Recognition of bacterial TsaE by a helical minibinder

The target is the tRNA threonylcarbamoyladenosine biosynthesis protein TsaE: MPPMVTPAPNGSVEEYISRSEEDTLRIARSFAQSLKPGDIIALYGDLGAGKTEFVRGICQYFHVEELVSSPTFTIINQYVGTFPDGEEVVLYHVDLYRIKSPKELHDIGFAECVMTPDAIKMVEWSEHADQLLSLPHYAIFIDFAPDAETARIIRITHVKPEKVH

The starting design is a minibinder of 72 residues: GRFERLKARVEGLKDWPPEEFQKEYDKIYAEREEEYEELKAAGDEEGADEVMLMLLFMQFFRVMYKAGMRRQ

Backbone model:
Amino acid sequence: MPPMVTPAPNGSVEEYISRSEEDTLRIARSFAQSLKPGDIIALYGDLGAGKTEFVRGICQYFHVEELVSSPTFTIINQYVGTFPDGEEVVLYHVDLYRIKSPKELHDIGFAECVMTPDAIKMVEWSEHADQLLSLPHYAIFIDFAPDAETARIIRITHVKPEKVH
Amino acid sequence: GRFERLKARVEGLKDWPPEEFQKEYDKIYAEREEEYEELKAAGDEEGADEVMLMLLFMQFFRVMYKAGMRRQ
């Protein structure tokens, strides 16, 4: 069963087996080809599953040079990258590990970030962001595979929620 | 409450000249970081959690300020 707050996919689910960090980066770079300004990518998975590696792969596709965060803590980083045609794109990398409730998420202004129309948003620990369930987004599930310590099962789906009034 | 007053103070900085904004923002942020560490060291988890939330708000605010985004 996926983590506490996860979408129910209403489209096809693409599944990949990753056997290394390099595999995860490659899968993420391929996935990134589908992205447009404003897209939301929700990442799900336990600590150490590979969510940040997946984010790095997306950033590699957009030619973002550095993803290393502060050694203390950082919930959001902004990067500038480029599409293949050279057009600039802004990316937000959000890590909701520390968020404990929907009220906290609201209080920090998360909704304004995800509604930014020209940015691509990558949200780690999306299990903590029930606000995403009502928005169109890509859901990336990364799970440990039982047959090798470095192996992962990566499932990708595009979530298109029912219309909300 | 205390968090709402912090939000109002930080949001008001967007009307400041950019140089003064940066200086005051950094000061507020550093004071909150120090307070967080003091509360953690004292075992005051509830207080530390509130200050952490203030820091997270400030991080989101800074990103949106740089983007020129209007807050809703």

The site on TsaE centers on a hydrophobic patch formed by I75, I76, I108, F110 and C113. At one end lie the loop carrying F73 and the basic residues R98 and K100; toward the other lie V90, Y92 and D118. The acidic E104, D107 and E112 border the patch. The binder lays its third helix across this surface, while its first helix reaches target D107. Throughout, residues numbered 73 or higher are the target's, and lower numbers are the binder's.

All structures, and all judgments of whether a substitution helps or harms binding, are computed rather than measured.

1. Applied to the starting design, Q59→E is predicted to disfavor binding. In helix 3, the glutamine rests against target T74 and I75 and hydrogen-bonds to the I75 backbone. With glutamate the binder docks differently, and the new side chain hydrogen-bonds to target H106 while lying close to the like-charged E112. A negative charge probably suits the original position poorly. The starting design remains the running best.

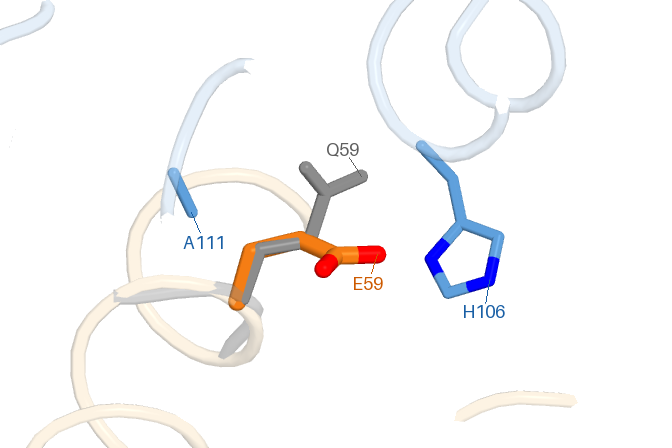
Q59→E near target H106 and A111, with the old binder laid onto the new pose; the old side chain is gray, the new one orange and target residues blue. Here and below, any dashes link polar atoms that lie close in one sampled model; the text follows the consensus of the predictions, so the two can differ.

2. According to the model, Y29→D likely diminishes binding. The tyrosine, in helix 2, only grazes target F73, and the aspartate makes no lasting contact, yet the binding arrangement changes. So small a contact hardly explains this, and the aspartate may instead disturb the binder's own fold. Y29 stays.

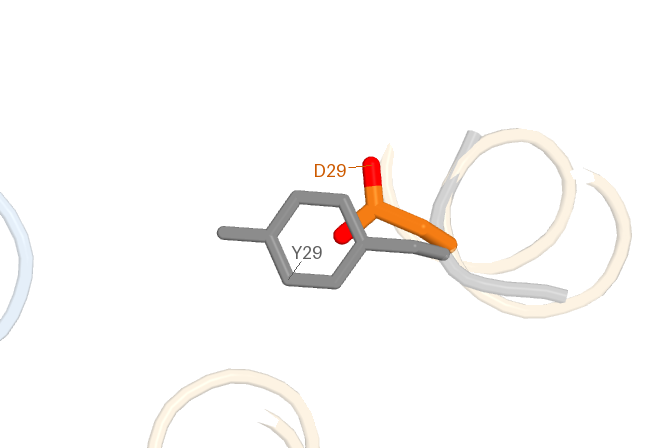
Y29→D, with the old binder laid onto the new pose and no target residue close enough to draw.

3. L56→K with F57→Q is expected to render the binder far less potent at binding than the running best. The original helix 3 residues cover target I75 and I108, respectively, and the variant cannot be placed reliably on the target. Bringing a charge and an amide to these isoleucines together is plausibly costly. Neither is kept.

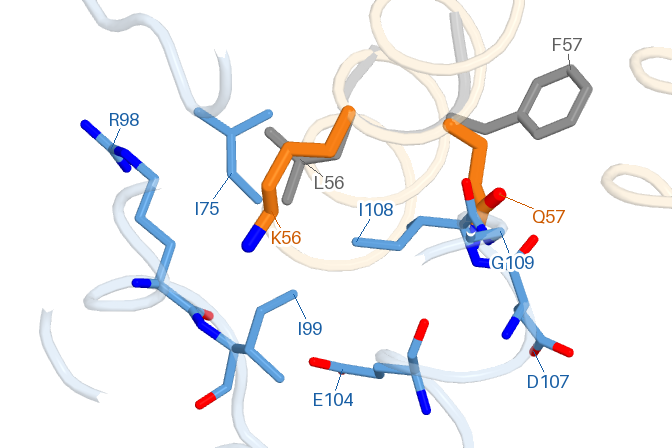
L56→K and F57→Q, laid onto the earlier design's pose, near target I75, I99 and I108.

4. The expectation is that M52→W with L56→Q strengthens binding. In helix 3, the tryptophan retains methionine's contacts with target F73 and R98, adds I75 and hydrogen-bonds to the F73 backbone. The glutamine still lies against I75 and also hydrogen-bonds to the backbone of F73 and I75, which leucine's side chain cannot do. Elsewhere, binder K7 gains a salt bridge to target D107, while binder Q59 releases I75. Pairing with the loop's backbone is a likely source of the gain, though neither substitution is tested alone. This variant becomes the running best.

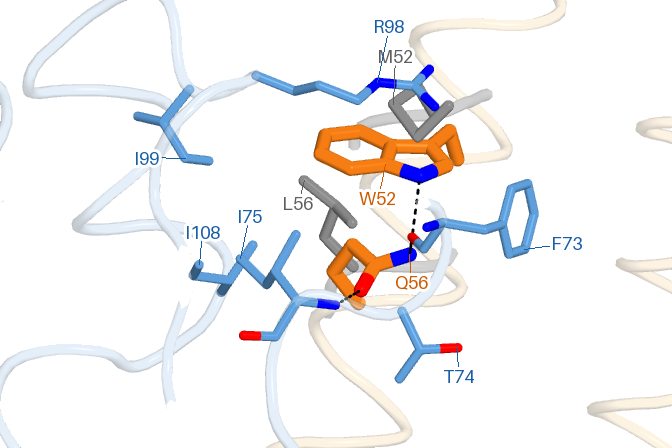
M52→W and L56→Q beside target F73, T74, I75 and R98.

5. Applied to the running best, W52→F with L53→K disfavors binding in the model. Phenylalanine still meets target F73 and R98, but it lacks the indole NH for the backbone hydrogen bond and no longer reaches I75. The lysine trades leucine's contact with target E104 for a salt bridge to D107, which binder K7 now leaves. One ion pair thus appears merely to replace another, and the return of binder Q59 to I75 does not compensate. Both substitutions are dropped.

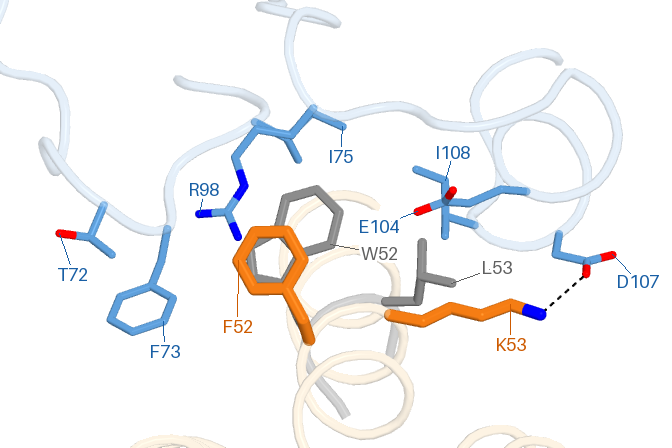
W52→F and L53→K with target F73, I75, R98, E104 and D107.

6. By the model's account, L55→P with F60→N likely diminishes binding greatly, and no dependable complex emerges. Binder L55 normally touches target F73, while F60 sits amid I75, I76, I108, F110 and C113. Proline probably distorts helix 3, and asparagine removes its central hydrophobic anchor; either could suffice. The running best stands.

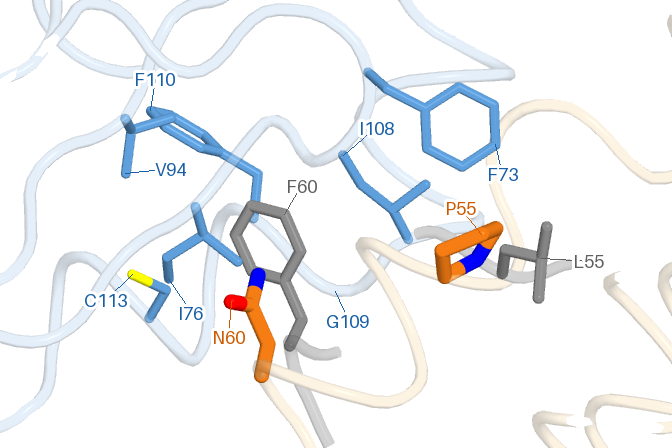
L55→P and F60→N, laid onto the earlier design's pose, with target F73, I76, I108, F110 and C113.

7. Together, K7→R, D49→N, F57→Y and F60→N are predicted to leave the binder much less potent, with no well-defined position on the target. They alter the binder's salt-bridge partners for target D107 and K100, along with both phenylalanines that contact I108. F60→N is shared with the previous variant and is a natural suspect, but it is not isolated. None is carried forward.

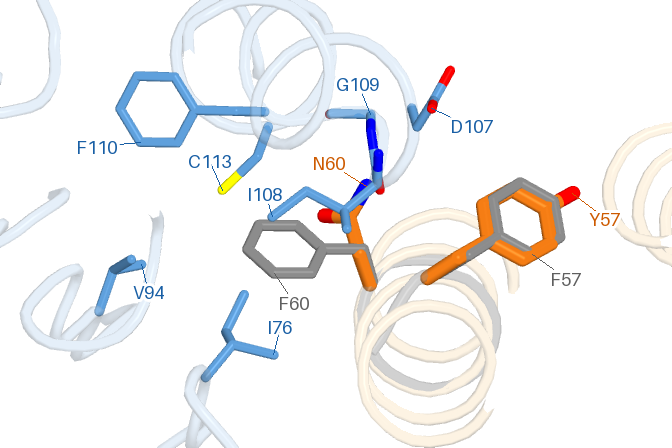
F57→Y and F60→N, laid onto the earlier design's pose, near target I76, D107, I108 and F110.

8. The prediction is that L6→F, E33→K, A42→E and K66→N together strengthen binding. None of the four original residues holds a steady contact. Now K33, in helix 2, leans on target F73, an aromatic ring of the kind lysine often favors, and N66, in helix 3, brushes target Q78. F6 and E42 stay out of contact. Binder R70 gains a salt bridge to target D118 as binder K7 loses its bridge to D107. The credit cannot be divided, and all four enter the running best.

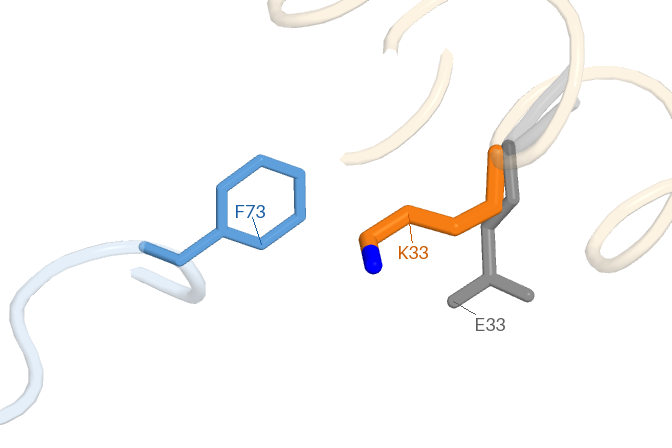
E33→K beside target F73.

9. Introduced into the running best, Y36→F, L53→T, L55→N and R70→K strongly disfavor modelled binding. Positions 36 and 55 still touch target F73, and T53 and N55 form hydrogen bonds to E104 and the F73 backbone, respectively. However, K70 pairs with target E88, giving up arginine's bonds to Y92 and D118, and binder W52 and K7 lose their hydrogen bonds to the target backbone. The new polar contacts seem worth less than those displaced, and the variant is set aside.

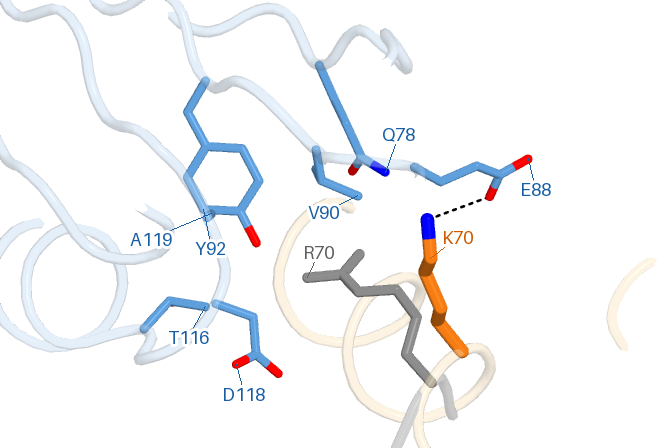
R70→K among target E88, V90, Y92 and D118.

10. The model indicates that W52→D with V63→M likely diminishes binding by a wide margin. Aspartate forms a salt bridge to target R98 but surrenders the tryptophan's hold on F73, I75 and I99. Binder L55 also leaves F73, and Q56 loses its hydrogen bond there. Farther along helix 3, methionine keeps valine's contacts with target I76 and Y92 and adds Q78, so position 52 is the likelier cause. Neither substitution is retained.

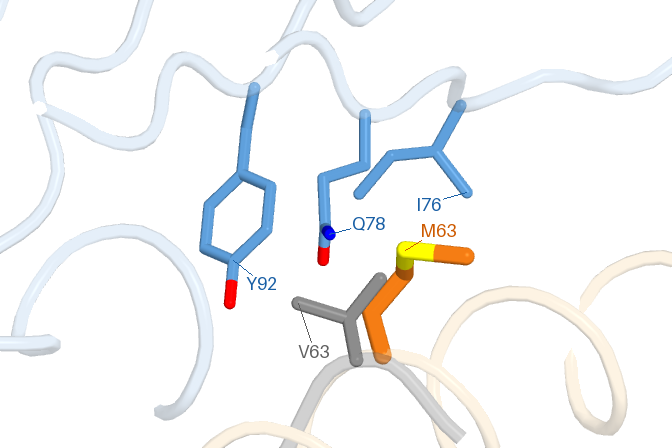
V63→M with target I76, Q78 and Y92.

11. F3→L, Q56→L, F57→Y and F60→L are computed to make the binder far less potent than the running best. L3 only skims target D107, where the phenylalanine rested, and L60 stays in the hydrophobic patch but falls short of I75. Y57 keeps its contact with target I108. L56 touches I75 and I108 but cannot hydrogen-bond to the loop, and binder W52 loses its bond too. New hydrogen bonds from binder Y36 and Q59 apparently do not offset these losses, and the running best is unchanged.

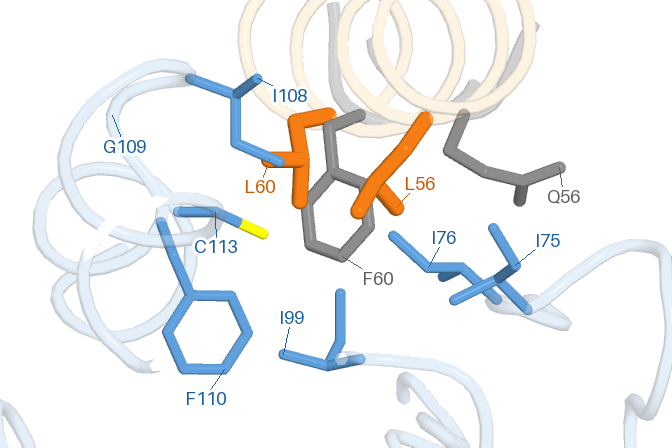
Q56→L and F60→L against target I75, I76, I108, F110 and C113.

12. The expectation is that G12→K strengthens binding. Neither residue at this helix 1 position steadily touches the target, so contacts do not explain the result. Lysine favors a helix more than glycine does and may steady the binder's fold. K12 joins the running best.

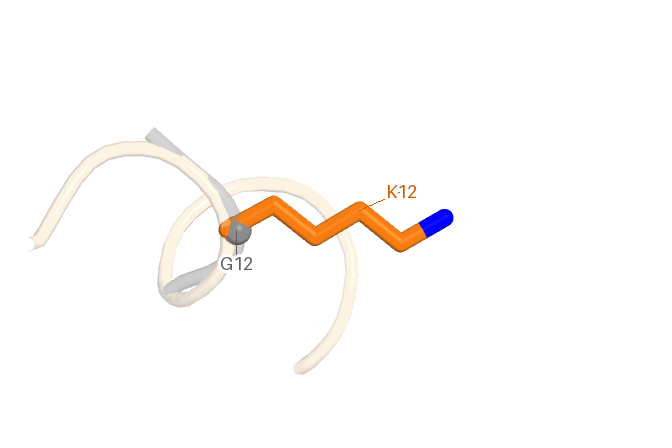
G12→K, with no target residue near enough to be drawn.

13. Applied to the running best, K33→Q with W52→M is predicted to disfavor binding. Glutamine leaves target F73, and methionine keeps only a glancing contact with R98. Binder L55 also loses F73, and Q56 no longer hydrogen-bonds to the loop backbone, which suggests that the tryptophan helps position its neighbors. K33 and W52 stay.

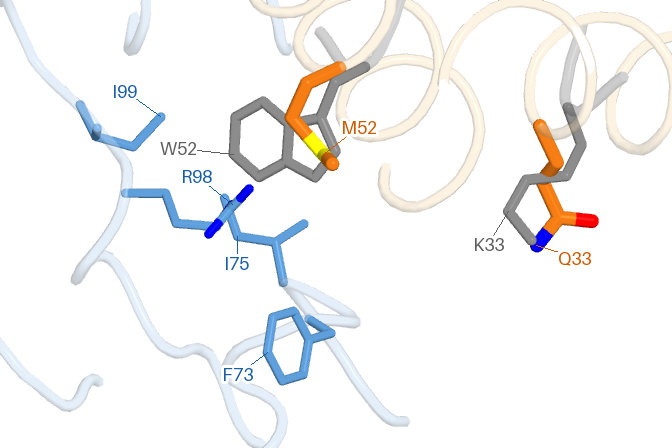
K33→Q and W52→M near target F73, I75, R98 and I99.

14. According to the model, L55→M, Q56→E, F57→L and R71→V likely diminish binding severely, leaving the bound arrangement uncertain. All lie in helix 3, where L55 meets target F73, F57 meets I108 and R71 has no steady partner. Q56→E is a plausible cause, since a carboxylate cannot donate hydrogen bonds to the target backbone and would bring charge against I75. The other three may contribute, and none is kept.

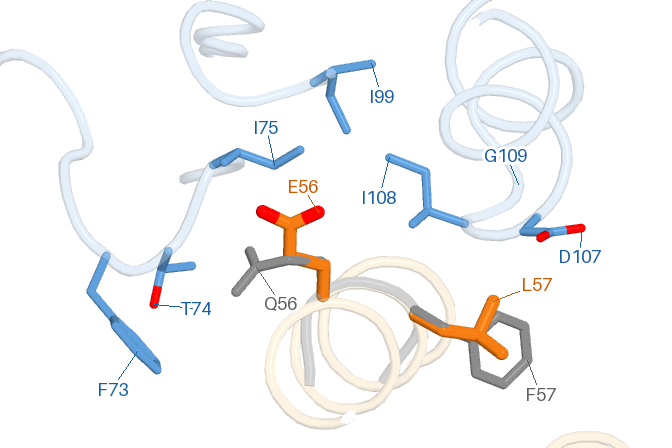
Q56→E and F57→L, laid onto the earlier design's pose, with target F73, I75 and I108.

15. E4→K, F60→Y, V63→I and M64→I are expected to render the binder much less potent. The contacts offer little explanation: K4 removes a like charge near target D107, Y60 and I63 keep their predecessors' partners, and I64 touches C113 as well as E112. A buried tyrosine hydroxyl or crowding at the hydrophobic patch may be responsible. The variant is not adopted.

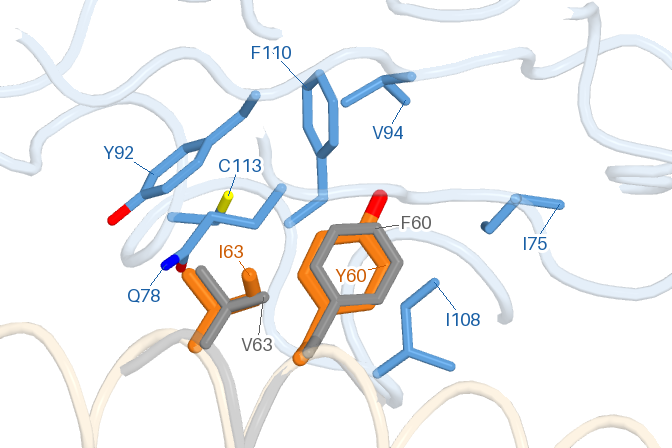
F60→Y and V63→I among target I75, Y92, I108, F110 and C113.

16. The prediction is that Y36→Q weakens binding. The helix 2 tyrosine lies against target F73, whereas glutamine finds no steady partner. Binder K33 and L55 lose F73 as well, and W52 loses target I99. This single substitution suggests that the ring organizes a cluster of binder side chains around F73. Y36 is retained.

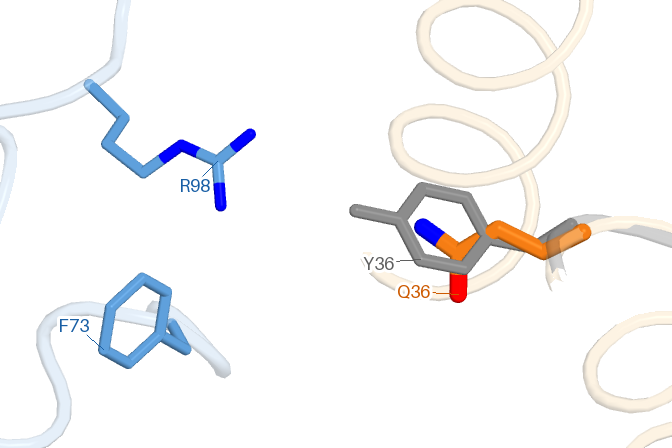
Y36→Q near target F73 and R98.

17. Made in the running best, E4→D, K7→Y, F60→H and N66→L heavily disfavor computed binding, and no trustworthy docking results. Binder E4 and K7 normally lie by target D107, with K7 hydrogen-bonded to its backbone, and N66 is marginal at Q78. A polar histidine probably fills the hydrophobic patch poorly in place of F60, although its effect is not separated from the rest. All four are dropped.

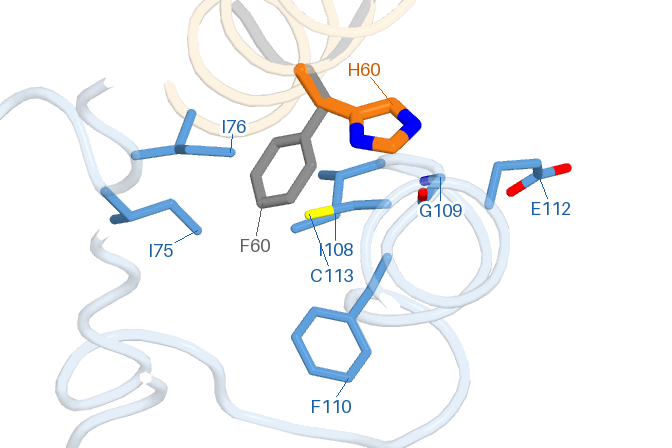
F60→H, laid onto the earlier design's pose, with target I75, I76, I108, F110 and C113.

18. By the model's account, Y29→F with F57→L likely has little effect on binding. Position 29 gives up only faint contacts with target F73 and T74, and leucine takes over the contact with I108, though binder W52 slips away from I99. A nonpolar side chain at 57 seems to serve without being aromatic. With no clear gain, the running best stands.

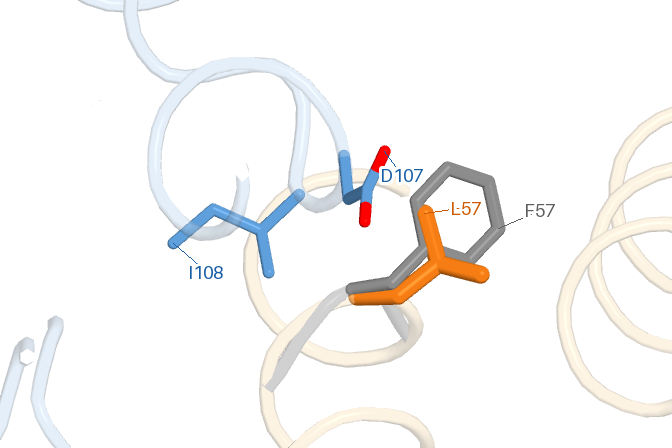
F57→L beside target D107 and I108.

19. K12→G, E37→F, W52→H and N66→Y are predicted to make the binder far less potent, and its placement on the target becomes unreliable. Positions 12 and 37 have no steady target contact in the running best, and N66 only brushes Q78. However, glycine reverses an earlier gain, and histidine is probably too small to span target F73, I75, R98 and I99 as tryptophan does. None is carried forward.

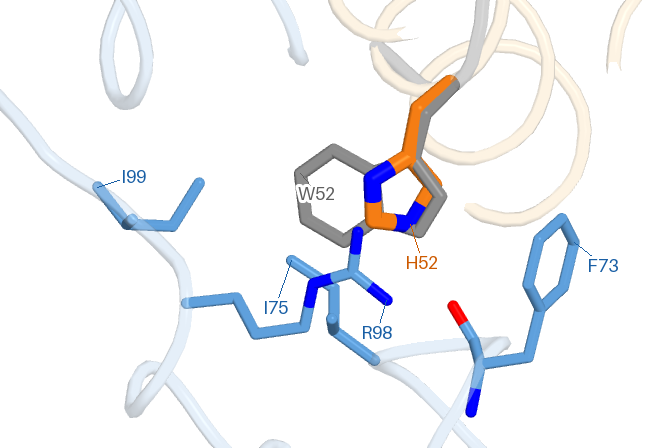
W52→H, laid onto the earlier design's pose, near target F73, I75, R98 and I99.

The best design overall is variant 12: GRFERFKARVEKLKDWPPEEFQKEYDKIYAERKEEYEELKAEGDEEGADEVWLMLQFMQFFRVMYNAGMRRQ

It carries L6→F, G12→K, E33→K, A42→E, M52→W, L56→Q and K66→N. It is predicted to bind far better than the starting design, and its interface is modelled with confidence.

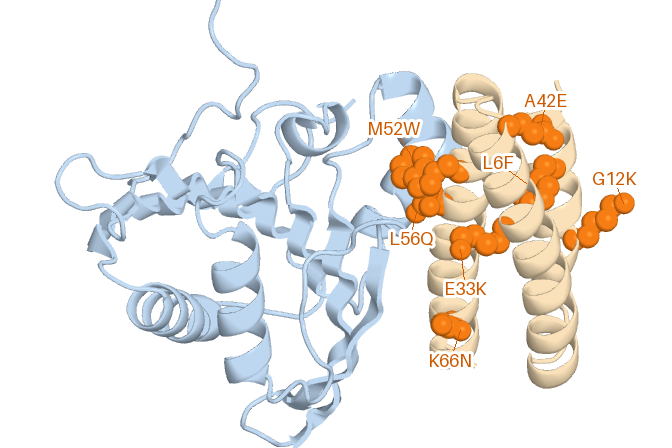
The whole final complex, with the target pale blue, the binder pale orange and side chains that differ from the start as orange spheres.

Against TsaE, the predictions favor a helix that covers the hydrophobic patch and hydrogen-bonds to the adjoining loop. Phenylalanine at binder position 60 occupies the patch, flanked by a nonpolar residue at 57 and valine at 63. Tryptophan at 52 and glutamine at 56 combine packing with hydrogen bonds to the loop backbone, while K33, Y36 and L55 gather around target F73. At the edges, binder D49 pairs with target K100, K7 bonds to the D107 backbone, and R70 engages Y92 and D118. Outside the interface, lysine is preferred to glycine at 12.

The predictions disfavor every variant that replaces W52 or F60, puts a charge at 56 or introduces proline into helix 3, although each of these comes with other substitutions. Acidic residues at 29 or 59 and glutamine at 36 are disfavored on their own. Added salt bridges do not appear to repay the loss of close packing and backbone hydrogen bonds.